# A nanobody against a tautomerase-like protein

The surface covered by this nanobody consisted of a short helical stretch and two loop segments, one near each end of the target chain. The target was the 4-oxalocrotonate tautomerase-like domain-containing protein of Aureimonas endophytica. Every structure and every verdict on binding came from computation, not measurement.

Target sequence: MPHVNVKLATGRSEEQKRELTRRIVEAVTSTVGCDEDAVSVAIQDVPMAEWNDAVYVPEIEPSLDGLYKKPGYGRPG

Starting nanobody: DVQLVESGGGLVQAGGSLGLSCAASGTLSKVLGVGWYRQAPGKQREMVATSDFLGGIGYADSAKGRFTISRDNAKNTVYLQMNSLKPEDTAVYYCNYAGLDSRRYMQNYWGQGTQVTVSS

Modelled complex:
């Protein structure tokens, strides 16, 4: 039962979010071999000014060595 | 460093309009987005409007249909046009620039704020 939670900087349109969701569902179903009905996708908008405190520090930084794809940016110390 | 100066705040009657501006100066690295935030007494600072350099725009629900963010890139200035103002809009308004510095660190720069007071 895949659940995908995407955190985005605020500013993407509803059309962009729907297209992103469609592509995520396709990638998950074709790669892990599950039915579309098993997949759920949530999208959370995060204002850019809050990104370091709401996303980078609590979620990205603690797991940085274990990420399957690392960010090409950091945060100030 | 980036320095931001807000202007355009003041006292206005309910139903009125104000235009805020925020002039940026100093060394601007790779700017990713700009925004307006506000803080009323005793409340947490909240997002009002954002604009990114990929054409994305976001508004808080309380601002939709009444406020418009815009930019003049030649002047390094961001604007907030506020129409149909309500007493609930009373707050200190801050502008924000977010971007990557030369070390690729995501920095946030804030102005000192401009007071908006909406009387009933």

Residues are numbered sequentially along each chain, not by an antibody scheme, and belong to the binder unless assigned to the target.

In the starting model, L32 and A98 lay against target M48, Y37 and W110 against target A49, and M47 against target P47. D52 formed a salt bridge with target R12 in the N-terminal loop. CDR3 followed the C-terminal loop, from target G72 to P76.

## The N-terminal loop and the neighboring helix

I57H against the starting design was a predicted tie. Both isoleucine and histidine at this CDR2 position only grazed target G11, which suggested that little depended on the side chain. Elsewhere, Y37 gained a hydrogen bond to target E50 and M106 lost contact with target W51. The change was not kept.

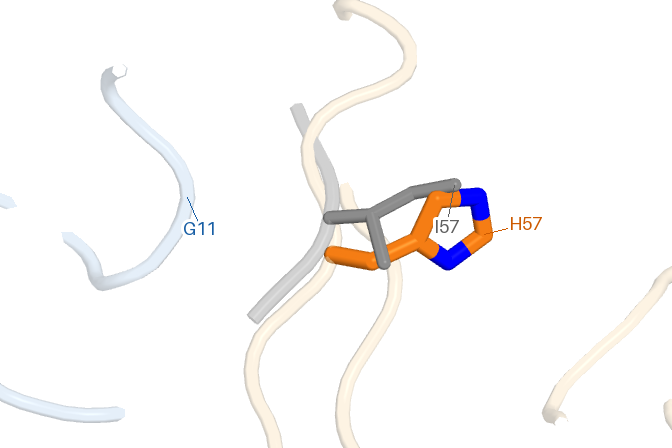
I57H beside target G11, with the old side chain in gray, the new one in orange and the target in blue. Throughout, dashed lines are the polar contacts of just the one model drawn; some don't hold up in repeat predictions, and the text doesn't count them.

The L32Y/G56Y variant was predicted to bind far less avidly than the starting design. L32 in CDR1 had rested on target M48, while G56 in CDR2 had skimmed target G11 and R12. The variant could not be placed reliably, so its contacts were unknown. Either new aromatic ring might have crowded the interface.

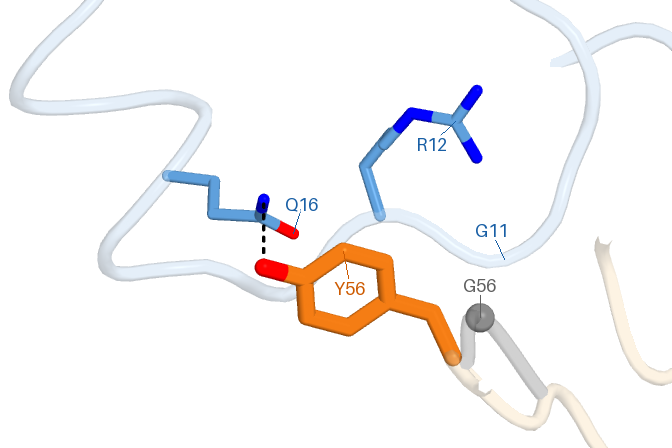
G56Y with target G11, R12 and Q16.

Given D52N/G56R, the binder was expected to bind far worse, and no dependable complex emerged. Asparagine removed the negative charge that had paired with target R12, and arginine added a positive charge near that same residue. Both were plausible electrostatic penalties, but their effects could not be separated.

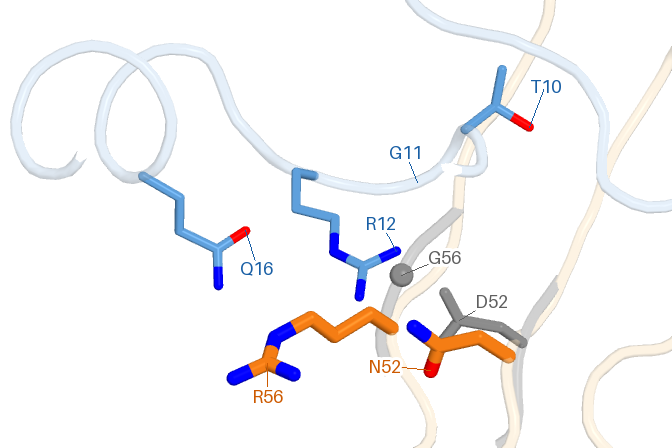
G56R and D52N with target T10, G11, R12 and Q16.

On evaluation, A98L gave far weaker predicted binding than the starting design. The methyl group of this CDR3 alanine had touched target M48, whereas the leucine variant had no trustworthy binding geometry. The loss belonged to this single change. Although leucine suits methionine chemically, there was probably too little room for it.

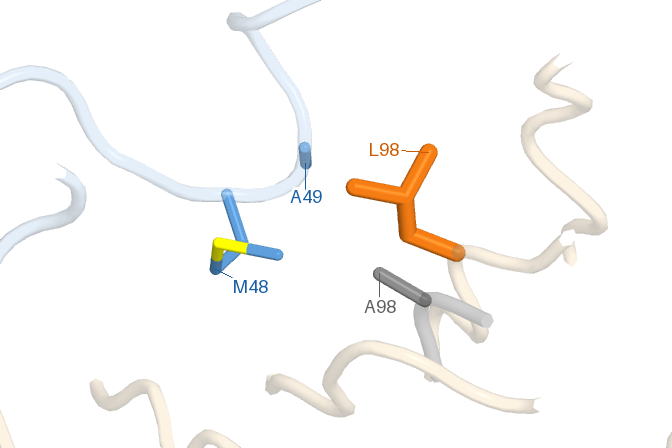
A98L with target M48 and A49.

With G56Y/M106L, the modelled association deteriorated. Y56 lay against target G11, R12 and Q16 and hydrogen-bonded to Q16, where glycine had made only glancing contact. In CDR3, L106 preserved methionine's packing against target M48, W51 and N52, along with its backbone hydrogen bonds to target N52 and G74. Y37 also reached target P47. These contacts did not explain the decline: a richer interface was not necessarily a better one.

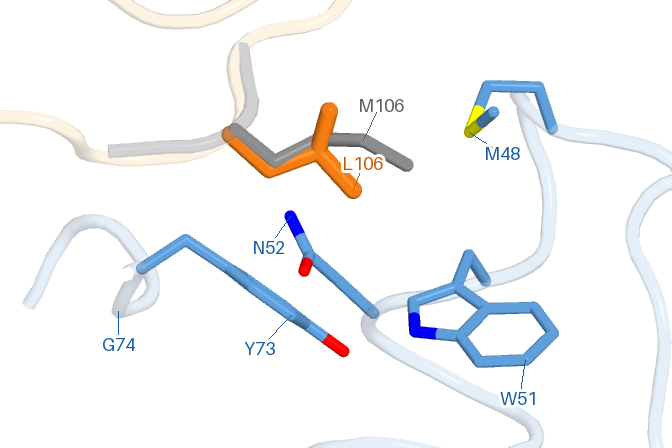
M106L with target M48, W51, N52, Y73 and G74.

T50P/G56R against the starting design left a large predicted advantage with the original. T50 in CDR2 had only brushed target T10, as G56 had brushed target G11 and R12, and the variant's placement was uncertain. Proline, which lacks a backbone amide hydrogen, might have disturbed the binder's strand, or target R12 might have repelled the arginine.

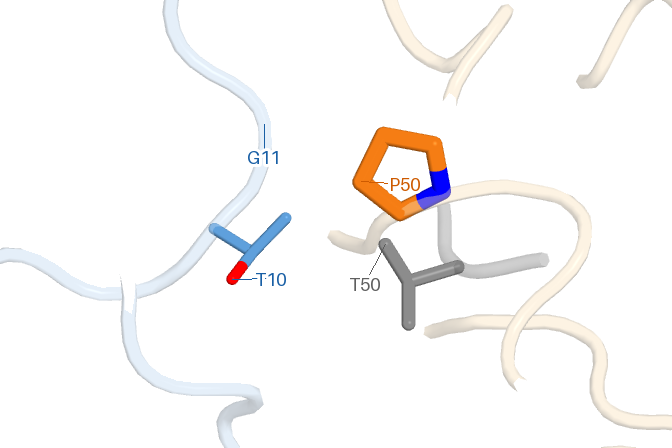
T50P with target T10 and G11.

## CDR3 and the helical surface

The I57S/Y105F variant was predicted to bind about as well as the starting design. S57 remained at the fringe of target G11, and F105 covered target G74, R75 and P76 as tyrosine had, so the hydroxyl appeared dispensable. As with I57H, Y37 gained a hydrogen bond to target E50 while M106 lost target W51. Neither change was retained.

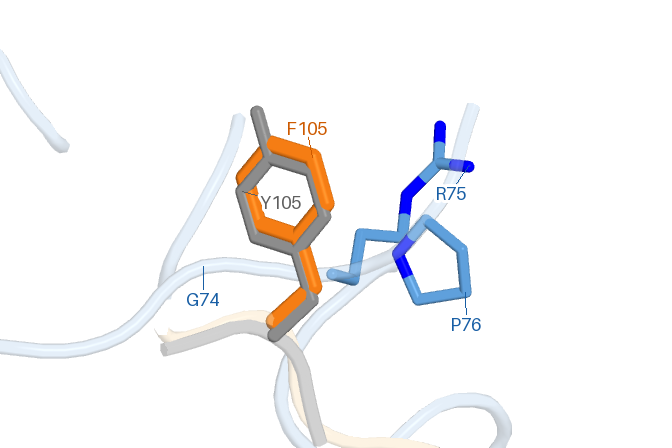
Y105F with target G74, R75 and P76.

Given L32V/G56D, the binder was expected to bind far worse, and its position on the target was unresolved. The shorter valine might have failed to reach target M48 as leucine had. Aspartate offered a charge complementary to nearby target R12, but it replaced a glycine whose small size or backbone freedom may have mattered.

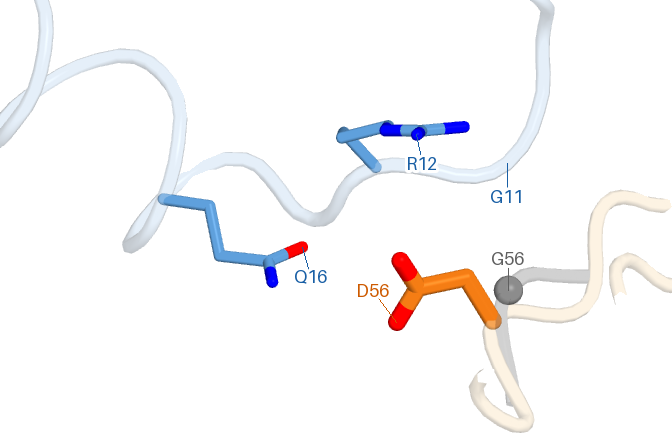
G56D with target G11, R12 and Q16.

Evaluation of I57Q/M106F predicted stronger binding than the starting design, making this the best design so far. Q57 still only grazed target G11. F106 kept the packing against target M48 and W51 and both backbone hydrogen bonds, but now lay against target Y73 in place of N52. Y37 gained contact with target E50, and N108 lost its hydrogen bond to the backbone of target A49. An aromatic ring among methionine, tryptophan and tyrosine side chains was a plausible source of the gain, although M106F was never tested alone.

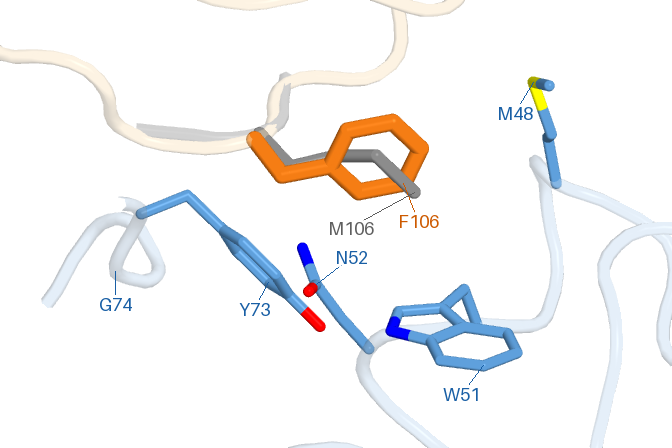
M106F with target M48, W51, N52, Y73 and G74.

With N108V added, the modelled association improved, and the change was carried forward. Both residues at this CDR3 position touched target A49, but the asparagine had already lost its hydrogen bond there. Valine probably made a better neighbor for the alanine methyl group than an unpaired amide did. Y37 also gained a hydrogen bond to target E50, though that bond had appeared earlier in variants that merely tied.

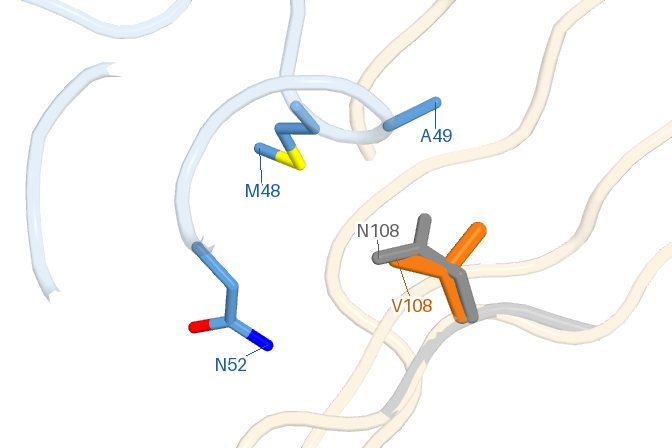
N108V with target M48, A49 and N52.

T50S/V108M against the best design so far came out at a large predicted disadvantage, with no credible arrangement of the complex. T50 had lightly touched target T10 and P47, and V108 had sat against target A49. Both changes removed a beta-branched residue, a type that favors strand conformations, and methionine might also have been too long for the site.

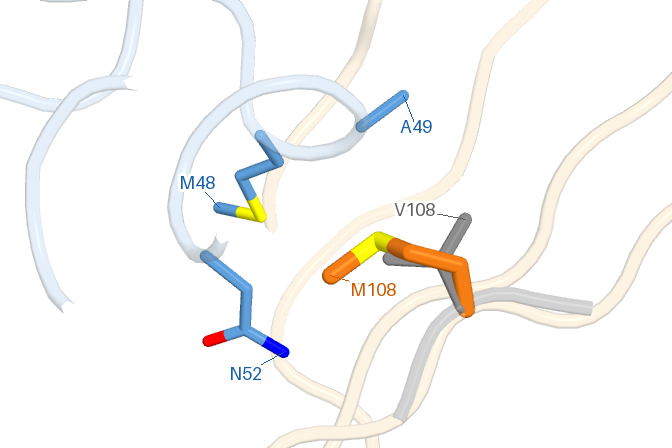
V108M with target M48, A49 and N52.

## The loops flanking the helix

The R104L variant was predicted to bind about as well as the best design so far and was not adopted. In CDR3, leucine gave up arginine's hydrogen bond to the backbone of target G72 but kept the main-chain hydrogen bond with target G74. This position seemed to contribute chiefly through its backbone.

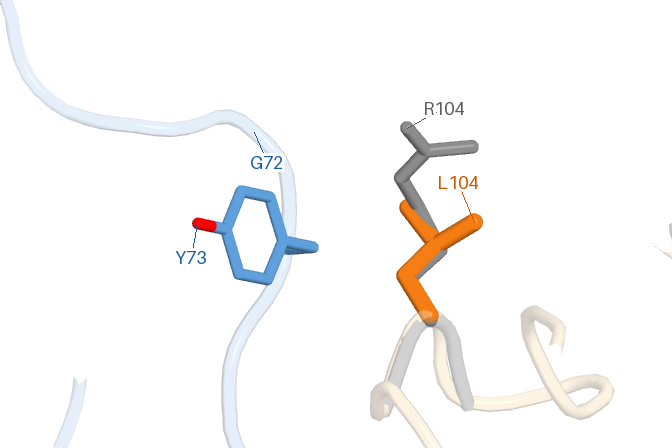
R104L with target G72 and Y73.

Given D52E/A98F, the binder was expected to bind far worse than the best design so far. E52 kept the salt bridge with target R12 and reached target M48, which F98 also touched, as alanine had. T50 settled against target T10, but L32 lost target M48 and F106 lost target Y73. The larger side chains may have displaced their neighbors. That reading agreed with A98L, although the glutamate could also have contributed.

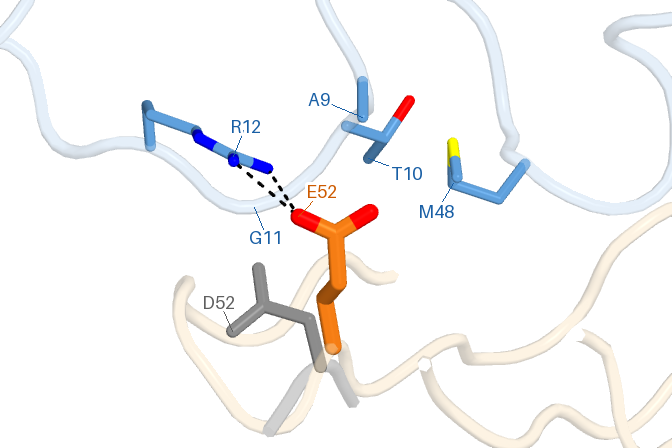
D52E with target A9, T10, G11, R12 and M48.

On evaluation, F53D/Y105I showed stronger predicted binding than the best design so far and took its place. Position 53 in CDR2 had no lasting target contact before or after, and I105 covered target G74, R75 and P76 just as tyrosine had. The contacts therefore left the gain unexplained. Isoleucine might have fitted the loop more closely, or aspartate might have added a longer-range attraction to target R12.

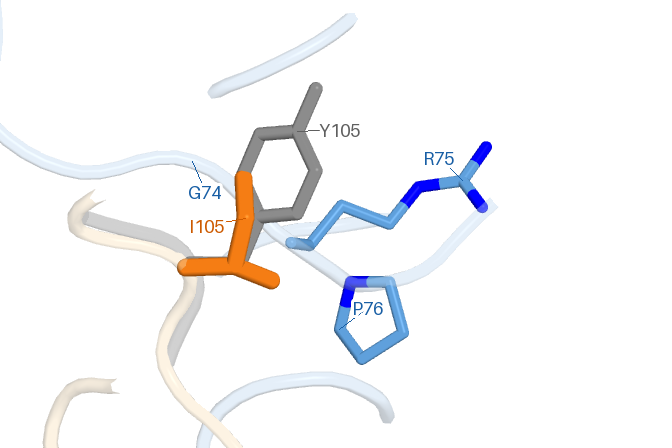
Y105I with target G74, R75 and P76.

With K30S/R104P, the modelled association seemed to hold, and the best design so far stayed unchanged. Neither lysine nor serine at position 30 in CDR1 engaged the target consistently. Proline, like leucine before it, lost the hydrogen bond to target G72 and preserved the main-chain bond with target G74. Since proline has no amide hydrogen to donate, that bond presumably used its carbonyl oxygen.

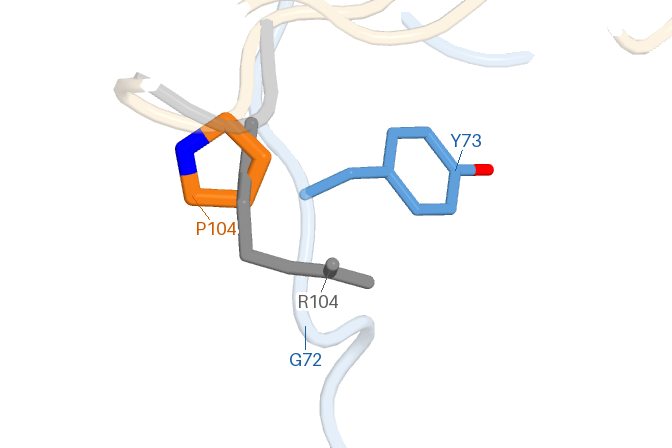
R104P with target G72 and Y73.

D52N/G56A against the best design so far was at a large predicted disadvantage. The salt bridge disappeared, leaving N52 in only faint contact with target R12 and M48. A56 pressed against target G11, A98 gained contact with target M48, and F106 with target N52, but this added packing did not compensate. Loss of the charge pair was a likely cause, consistent with the earlier D52N variant, although both had also replaced G56.

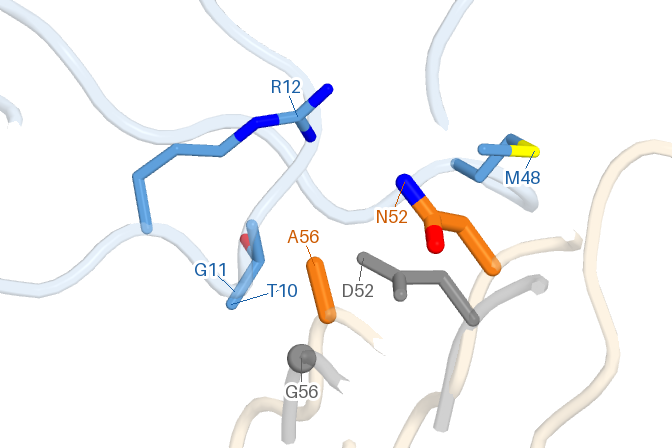
D52N and G56A with target T10, G11, R12 and M48.

## The interface as a whole

The best design overall carried F53D/I57Q/Y105I/M106F/N108V. It was predicted to bind far better than the starting nanobody, and its interface was modelled with confidence.

Final nanobody: DVQLVESGGGLVQAGGSLGLSCAASGTLSKVLGVGWYRQAPGKQREMVATSDDLGGQGYADSAKGRFTISRDNAKNTVYLQMNSLKPEDTAVYYCNYAGLDSRRIFQVYWGQGTQVTVSS

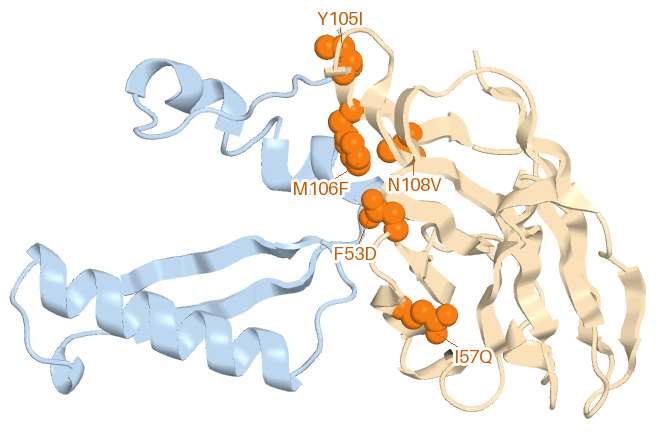
The final complex, with the target in pale blue, the binder in pale orange and the side chains that differ from the start as orange spheres.

The predictions favored a closely fitted, largely nonpolar cover for the target's helical surface. L32 and F106 met target M48, with the phenylalanine also reaching target W51 and Y73. Y37, V108 and W110 surrounded target A49, Y37 hydrogen-bonded to target E50, and M47 covered target P47. Compact valine at 108 was the only gain traced to a single change. The aromatic ring at 106, isoleucine at 105 and aspartate at 53 each arrived as part of a favorable pair.

At the loops, the predictions favored aspartate at 52 opposite target R12, a hydrophobic side chain at 105 along target G74 to P76, and main-chain hydrogen bonds from positions 104 and 106 to target G74. Positions 57 and 104 tolerated varied side chains.

The predictions argued against enlarging A98. They also disfavored every variant that replaced L32, T50, D52 or G56, although those changes were only tested in pairs. On this surface, preserving the charge pair and the small residues appeared more useful than adding bulk to gain contacts.